# Shaping a minibinder against dihydroneopterin aldolase

The surface this binder covers on bacterial 7,8-dihydroneopterin aldolase is mostly helical, with nonpolar side chains set among acids and arginines. The binder, 93 residues long, lays its first helix across that surface and reaches one edge with its fourth.

Target sequence: MKGTILLEGLEIECIVGIHPHERSEPQKLFVDVELDRDFDAAQATEDVEHTVDYVDLAQALTDLAVRGRFRLIETFAERAAEMIIETFRADRVGLEVKKPAAVPRARWAAVKVERFA

Starting binder: QKRKEYTRAQRRARIKLVLGAFLVNRFLKAGETKEAAEELREMRKLAKEQGLEGQIEVVTIIAENADKIEENPDVFSLYMSALRDGDPSALLQ

Predicted complex (target, then binder):
């Protein structure tokens, strides 16, 4: 059975952006992740070893963002999707990255990316 | 005959190794050579601690070929697959 695993609202504090003040002051990003994969092995065994560990996923995304100090959220999102495909054996990954306070009077600017295995 | 499955600690190490390779690529593109070298040392240390012998060898090959990996996404993808699987033989040709 195919299904989608969701990690929503992951909050990451990191250096991101191109402006000089953005290179020295951390900002908050909010990340939503969708992973499409086959649930058959996890269903058959009820064993976490056969599914995605949400903690590992969140930590990998956080470490990439924090240590990568990306200039563009588009670049972070693309690299994150690539990393997830390589690491977590997903058939498809969807990512949305929200950057709050990026535009006056807008709650956030965001990018969505999709990657297939 | 299939090889023994990875332990939980080894699976977590594999995640960190793949992440590390993405960080190395990012640091090199930004001209941050010291940061890339430090990450590669930490990756090798982690692979050794977890007994991931194939991954130790792949990390060494990555360190020796960082310029090629930086410039070519097909090469980068090949190295990531080799690192995930601990299979350096795919990189020797």
């Amino acid at each position: 059975m195919k299904g989608t695993i969701l990690l929503e609202g992951l909050e990451i504090e990191c250096i991101v952006g191109i402006h000089p003040h953005e290179r020295s002051e951390p900002q908050k990003l909010f990340v939503d992740v969708e992973l499409d994969r086959d649930f058959d092995a996890a269903q058959a065994t009820e064993d976490v070893e056969h599914t995605v560990d949400y903690v590992d996923l969140a930590q990998a995304l956080t470490d990439l963002a924090v240590r990568g100090r990306f200039r563009l959220i588009e670049t972070f999102a693309e690299r994150a999707a690539e990393m997830i495909i390589e690491t977590f054996r997903a058939d498809r990954v969807g990512l949305e990255v929200k950057k709050p306070a990026a535009v006056p009077r807008a709650r956030w600017a965001a990018v969505k990316v999709e990657r297939f295995a | 005959q299939k090889r023994k499955e990875y332990t939980r600690a080894q699976r977590r190490a594999r995640i960190k190794l793949v992440l590390g390779a993405f960080l190395v690529n990012r640091f090199l593109k930004a001209g941050e050579t010291k940061e890339a070298a430090e990450e590669l040392r930490e990756m090798r240390k982690l692979a050794k601690e977890q007994g991931l012998e194939g991954q130790i060898e792949v990390v060494t090959i990555i360190a020796e070929n960082a310029d090629k990996i930086e410039e070519n996404p097909d090469v980068f993808s090949l190295y990531m697959s080799a690192l995930r699987d601990g299979d350096p033989s795919a990189l020797l040709q």

All structures and effects here are a structural model's predictions, plausible but untested by experiment. Each step makes one or more substitutions in the binder and is compared with the reference, the best design up to that point.

## 1. What comes of changing phenylalanine 27 to aspartate, serine 77 to lysine and serine 81 to histidine?

Phe27 grazes the target's Arg67, and both serines graze its Glu86. The combination is predicted to impair binding severely. Lys77 and His81 engage Glu86, but Asp27 finds no lasting partner, the binder shifts, and several first-helix contacts disappear. No single substitution can be blamed.

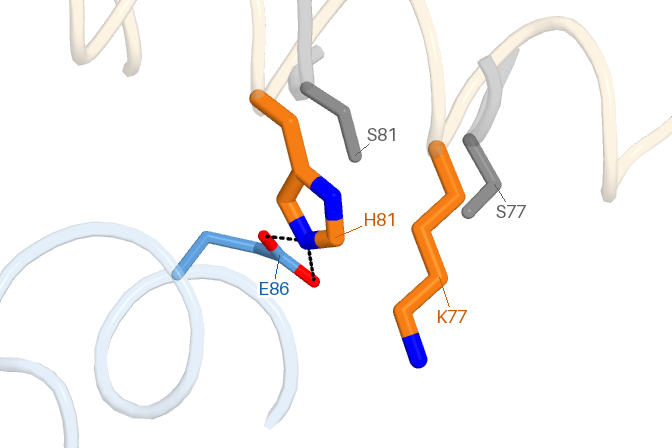
Serine 77 to lysine and serine 81 to histidine near target Glu86, with old side chains gray, new ones orange and target residues blue. The close-ups each come from a single predicted structure, whose polar contacts are dashed; the text goes by what most predictions agree on, which may be fewer bonds.

## 2. How does arginine 26 to tyrosine fare?

Arg26, on the first helix, hydrogen-bonds to the target backbone at Gly68 and Arg69 and rests against Phe70. The substitution is computed to be unfavorable. Tyrosine lies against the target's Phe70, Thr75 and Arg79 but gives up the backbone bonds, apparently a poor trade in this design.

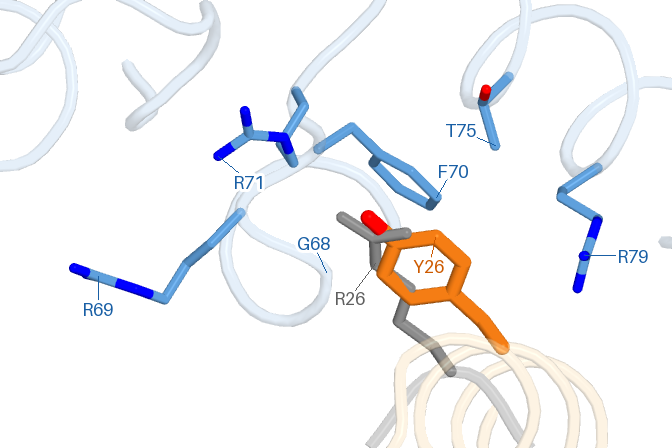
Arginine 26 to tyrosine, with target Gly68, Arg69, Phe70, Thr75 and Arg79.

## 3. What does leucine 19 to lysine do?

Leu19, midway along the first helix, sits against the target's Asp63, Leu64 and Met83. Lysine is predicted to impair binding greatly. It forms a salt bridge with Asp63 but leaves Leu64 and Met83, and the binder docks differently. An ion pair probably cannot replace that nonpolar contact.

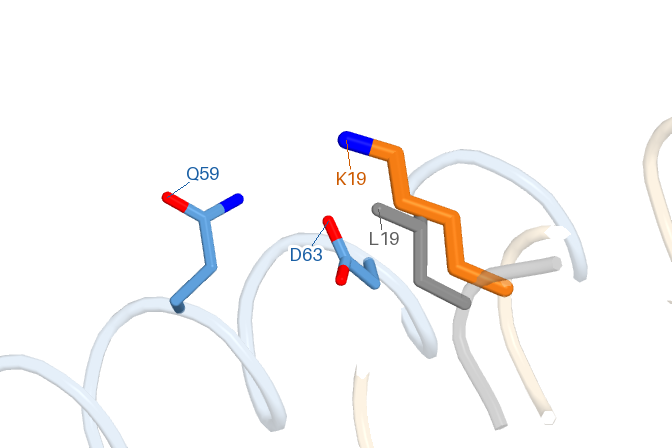
Leucine 19 to lysine, the two designs superimposed, with target Gln59 and Asp63.

## 4. What about arginine 26 to methionine?

Arg26 still has its bonds to the target backbone and its contact with Phe70. Methionine is computed to be unfavorable. It touches the target's Phe70 and Arg79 but cannot donate those hydrogen bonds, a likely cost, and binder Leu19 loses target Met83.

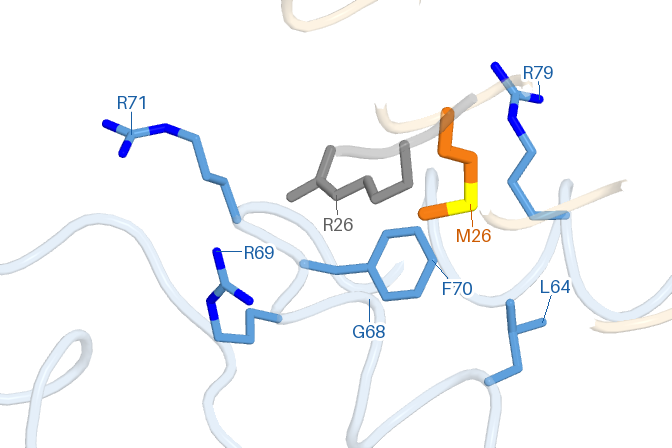
Arginine 26 to methionine, with target Gly68, Arg69, Phe70 and Arg79.

## 5. What follows from leucine 19 to valine?

Leu19 meets the target's Asp63, Leu64 and Met83. Valine is predicted to improve binding, and this design becomes the reference. Val19 keeps those neighbors and adds target Ala60, perhaps because a shorter nonpolar side chain lets the helix settle more snugly.

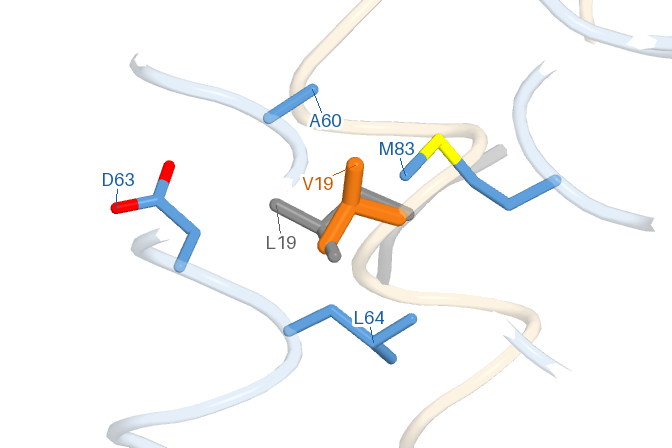
Leucine 19 to valine, with target Ala60, Asp63, Leu64 and Met83.

## 6. How does the interface respond to leucine 23 to lysine?

One turn beyond Val19, Leu23 lies against the target's Leu64 and Arg67. The substitution is computed to be highly unfavorable. The binder can no longer be placed reliably, so its new contacts are unknown. A positive charge plausibly suits neither a leucine nor an arginine neighbor.

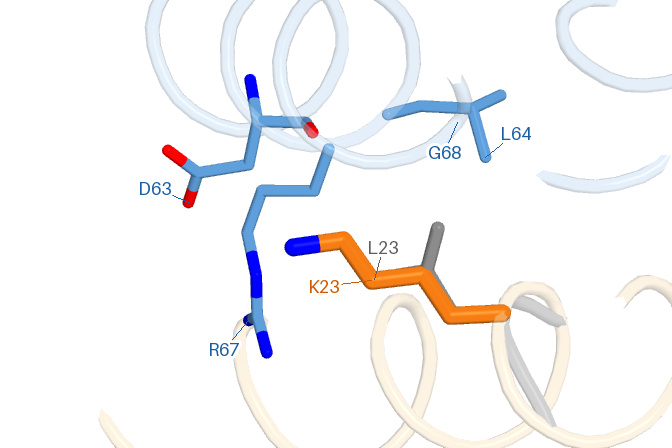
Leucine 23 to lysine, overlaid on the reference, with target Leu64 and Arg67.

## 7. What is the effect of phenylalanine 22 to tryptophan?

Phe22, also on the first helix, rests on the target's Glu82 and Met83. Tryptophan is predicted to impair binding sharply. It keeps both and reaches target Arg79, while binder Met80 loses target Glu86. The bigger ring may disturb the neighboring fourth helix, though the contacts hardly explain so large an effect.

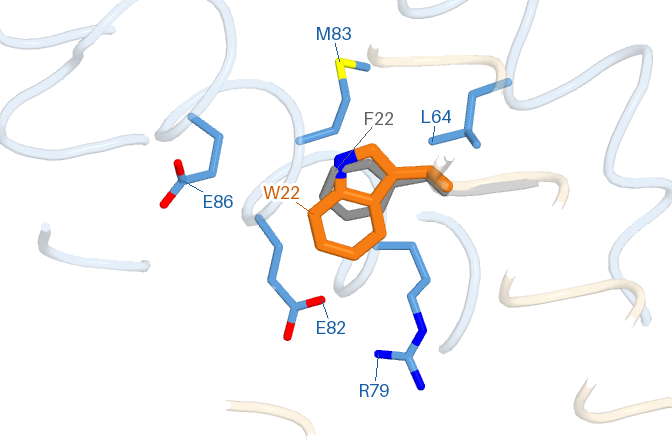
Phenylalanine 22 to tryptophan, with target Arg79, Glu82, Met83 and Glu86.

## 8. How does arginine 26 to tyrosine fare alongside Val19?

Arg26 bonds to the target backbone at Gly68 and Arg69 and leans on Gly68 and Phe70. This time tyrosine is computed to be favorable, and it joins the reference.

The ring meets the target's Phe70, Thr75 and Arg79, as in step 2. Binder Phe22 again gains target Glu86, but now binder Phe27 also reaches target Gly68, and binder Lys16 pairs with target Asp63. Only position 19 differs between the two attempts, so valine may seat the helix in a way that suits the ring.

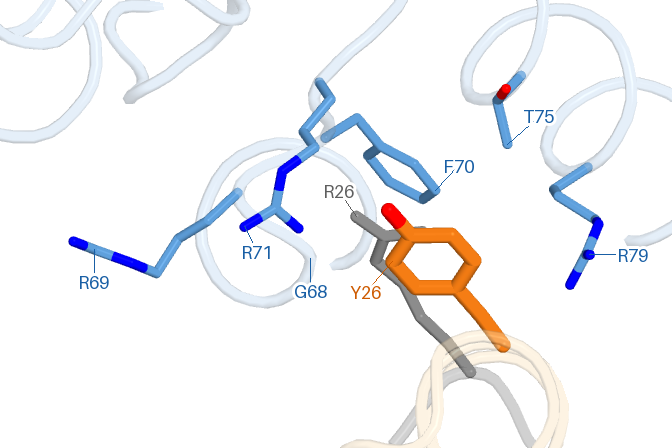
Arginine 26 to tyrosine, with target Gly68, Phe70, Thr75 and Arg79.

## 9. What happens with valine 19 to tyrosine, asparagine 25 to aspartate and lysine 29 to aspartate?

Val19 touches the target's Ala60, Asp63, Leu64 and Met83. Asn25 brushes target Arg79, and Lys29 holds a like charge near it. Together the substitutions are predicted to impair binding.

Both aspartates form salt bridges with Arg79. Tyr19 hydrogen-bonds to Asp63 and reaches target Thr87 but loses Leu64, while binder Ile15 loses Thr87. Disturbed packing may outweigh the better charge pairing, but the effects cannot be separated here.

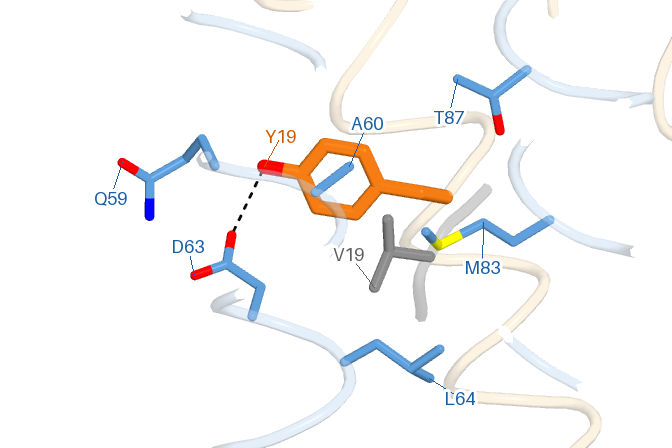
Valine 19 to tyrosine, with target Ala60, Asp63, Leu64, Met83 and Thr87.

## 10. Where does serine 77 to aspartate lead?

Ser77, on the fourth helix, now hydrogen-bonds to the target's Glu86. Predicted binding is essentially unchanged, so the reference stands. Asp77 has no persistent partner, while binder Arg11 and Arg14 pick up target Val48 and Glu49, respectively. The serine's bond seems dispensable, or its loss is offset.

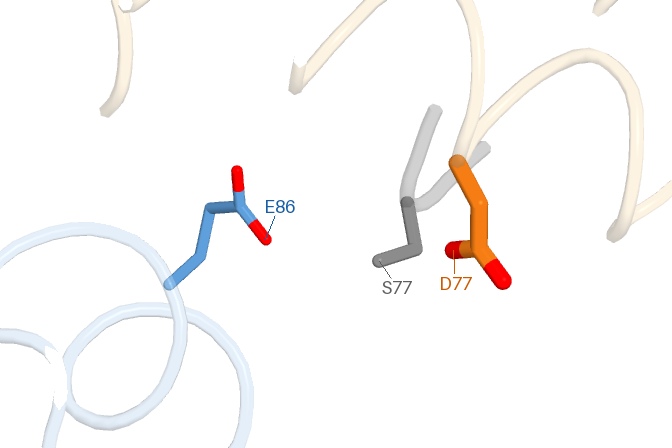
Serine 77 to aspartate, with target Glu86.

## 11. What comes of phenylalanine 22 to leucine, leucine 23 to serine and methionine 80 to phenylalanine?

On the target, Phe22 covers Glu82, Met83 and Glu86, Leu23 meets Leu64 and Arg67, and Met80 touches Glu86. The set is computed to be strongly unfavorable, and no dependable complex emerges. Shrinking two adjacent nonpolar side chains could hollow out the interface, although Phe80 may also contribute.

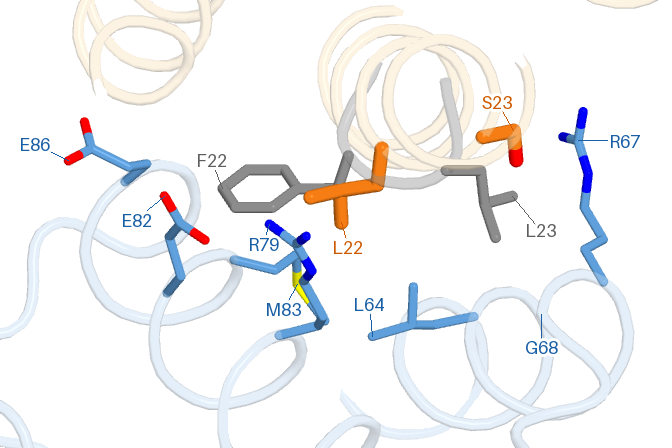
Phenylalanine 22 to leucine and leucine 23 to serine, with target Leu64, Arg67, Glu82 and Met83.

## 12. What does phenylalanine 27 to tyrosine do?

Phe27, late in the first helix, lies against the target's Gly68. Adding the hydroxyl is predicted to impair binding. Tyr27 trades that contact for a hydrogen bond to the backbone of target Arg67. Such a bond must compete with water and may be worth less than the ring's original fit.

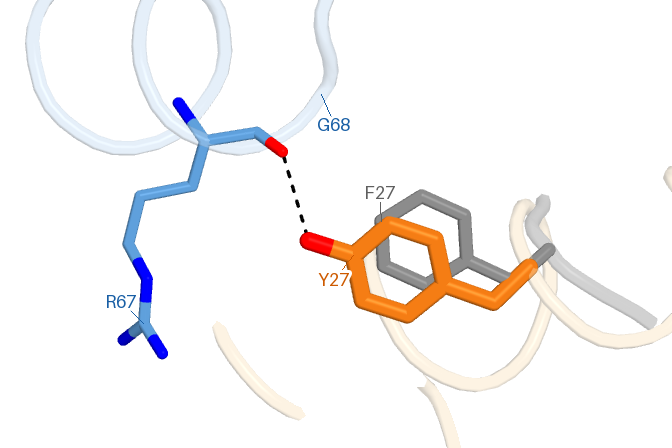
Phenylalanine 27 to tyrosine, with target Arg67 and Gly68.

## 13. How do arginine 11 to tyrosine, arginine 12 to methionine and valine 19 to isoleucine combine?

Arg11 forms a salt bridge with the target's Glu49, and Arg12 with its Asp53 and Asp56. Val19 sits by target Ala60, Asp63, Leu64 and Met83. The trio is computed to be very unfavorable. Ile19 keeps the same neighbors, whereas Tyr11 and Met12 only skim the surface. The lost salt bridges are the likeliest cause, though isoleucine's extra bulk cannot be excluded.

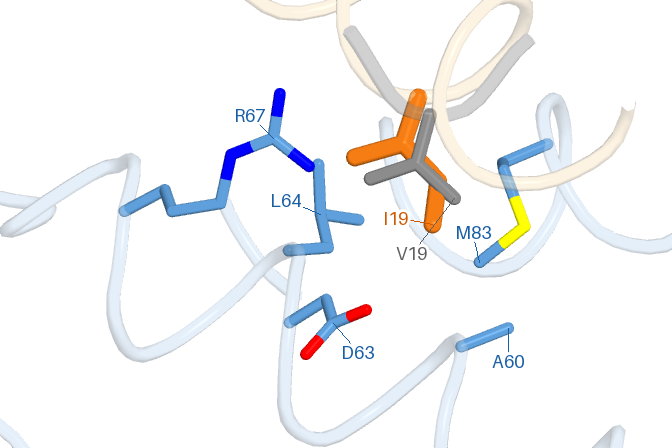
Valine 19 to isoleucine, with target Ala60, Asp63, Leu64 and Met83.

## 14. What about leucine 23 to threonine?

Leu23 spans the target's Leu64 and Arg67. Threonine is predicted to impair binding substantially. It retains only Arg67, and binder Tyr26 loses target Arg79. Together with the lysine and serine variants, this suggests that the position needs a nonpolar side chain long enough to reach Leu64.

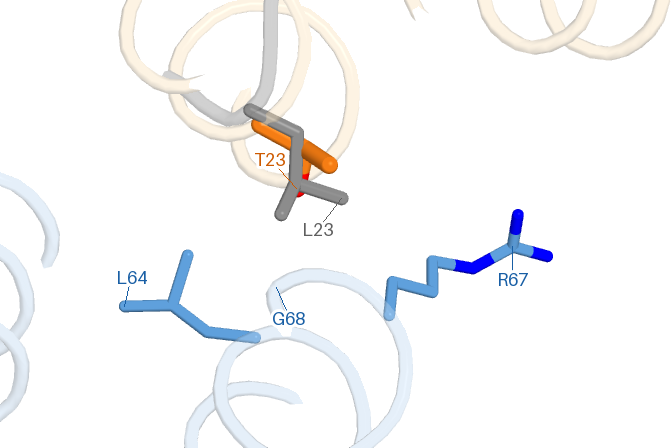
Leucine 23 to threonine, with target Leu64, Arg67 and Gly68.

## 15. What follows from glycine 20 to lysine, alanine 30 to methionine and methionine 80 to isoleucine?

Gly20 and Ala30, on the first helix, have no regular target partners, and Met80 touches the target's Glu86. The combination is computed to be favorable, and all three enter the reference.

Ile80 keeps Glu86, Met30 brushes target Arg71, and Lys20 sits near the similarly charged target Arg67. Binder Glu42 gains a salt bridge with Arg67, while binder Lys16 loses its bridge to target Asp63. These contacts offer no clear explanation. Replacing glycine may stiffen the helix, but no substitution can be credited alone.

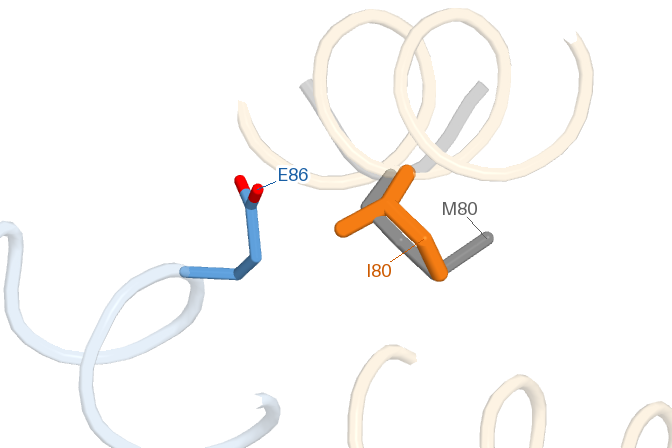
Methionine 80 to isoleucine, with target Glu86.

## 16. How does valine 19 to tyrosine behave by itself?

Val19 still contacts the target's Ala60, Asp63, Leu64 and Met83. Tyrosine is predicted to impair binding severely. As in step 9, it hydrogen-bonds to Asp63 but loses Leu64, and binder Tyr26 leaves target Thr75. The ring is probably too bulky for a site that favored valine over leucine.

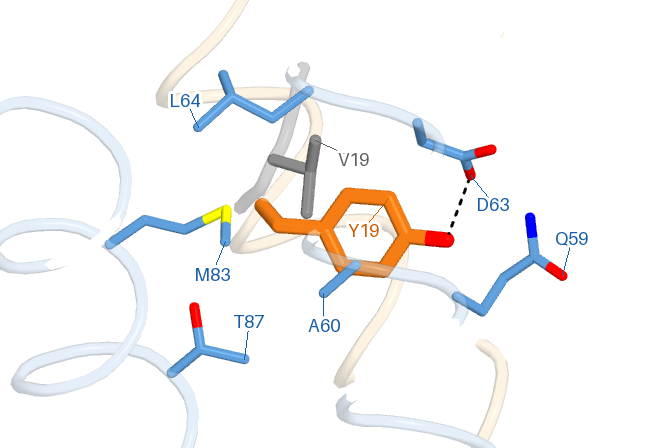
Valine 19 to tyrosine, with target Ala60, Asp63, Leu64 and Met83.

## 17. What is the effect of glycine 54 to alanine?

Gly54, in the third helix, does not engage the target. The substitution is computed to be about neutral and is not kept. Ala54 makes no lasting contact either, and any help it gives the helix does not register.

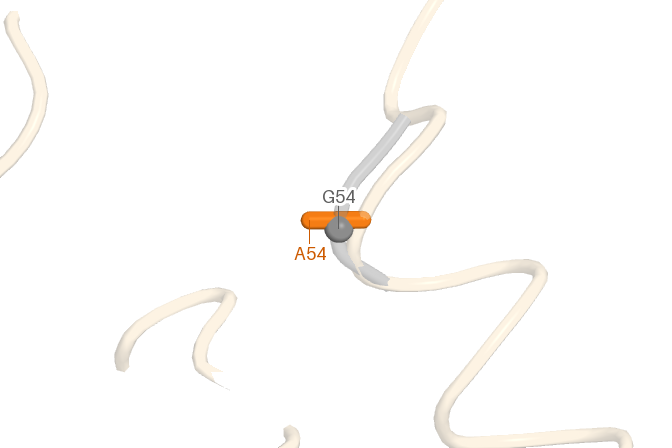
Glycine 54 to alanine, with no target residue near enough to draw.

## 18. What happens with asparagine 72 to aspartate?

Asn72 lies in a binder loop clear of the target. Predicted binding stays about level, and so the reference remains. Asp72 also finds no partner, its charge presumably too distant to matter.

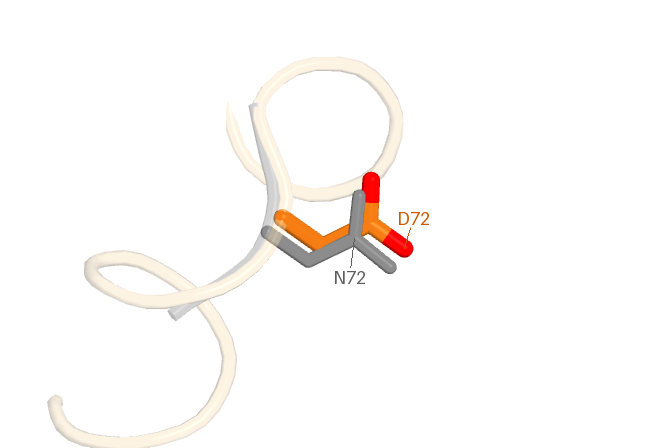
Asparagine 72 to aspartate, with no target residue close enough to show.

## 19. What comes of asparagine 25 to glutamine, glutamate 71 to lysine and leucine 91 to valine?

Asn25 hydrogen-bonds to the target's Arg79, while the binder's Glu71 and Leu91 lie off the interface. The set is computed to be roughly neutral and is not adopted. Gln25 preserves the bond, as a similar amide might, and the other two stay clear. Binder Ser77 loses its bond to target Glu86, again with little apparent cost.

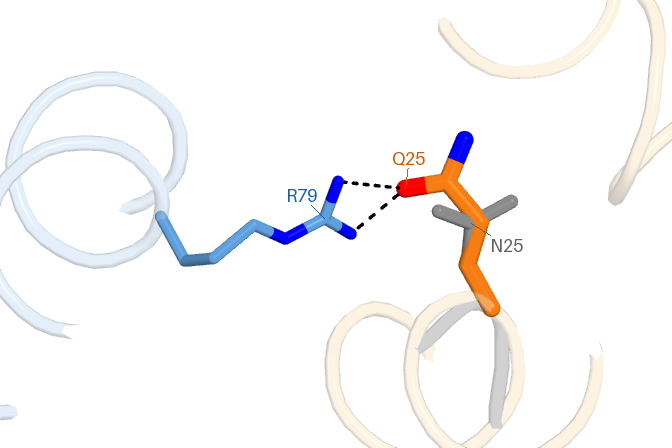
Asparagine 25 to glutamine, with target Arg79.

## What this target wants from a binder

The best design is the one from step 15, carrying Val19, Lys20, Tyr26, Met30 and Ile80. Its interface is modelled with confidence, and it is predicted to bind far better than the starting design.

Final binder: QKRKEYTRAQRRARIKLVVKAFLVNYFLKMGETKEAAEELREMRKLAKEQGLEGQIEVVTIIAENADKIEENPDVFSLYISALRDGDPSALLQ

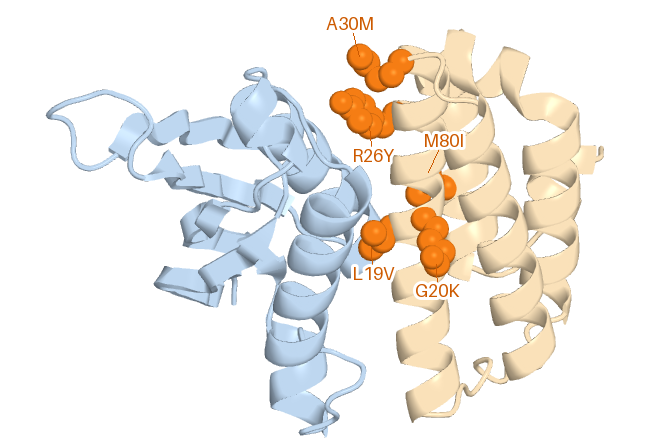
The whole final complex, with the target pale blue, the binder pale orange and side chains that differ from the start as orange spheres.

The predictions favor a closely fitted nonpolar face on the binder's first helix. That means a small valine at 19 against the target's Ala60, Leu64 and Met83, phenylalanine at 22 over its Met83, and leucine at 23 reaching its Leu64. Phenylalanine suits 27, beside target Gly68. Tyrosine suits 26, against target Phe70, Thr75 and Arg79, but is favored only once Val19 is present.

Around that core, the predictions support keeping binder Arg11 and Arg12 opposite the target's Glu49 and Asp56, though neither was changed alone. Binder Lys20, Met30 and Ile80 are favored as a group, while positions 54, 72 and 77 tolerate the changes tried.

The changes to avoid are lysine or tyrosine at 19, tryptophan at 22, charged or small polar residues at 23, and tyrosine at 27. On this surface, a new hydrogen bond or salt bridge is repeatedly predicted to be a poor exchange for well-fitted nonpolar contact.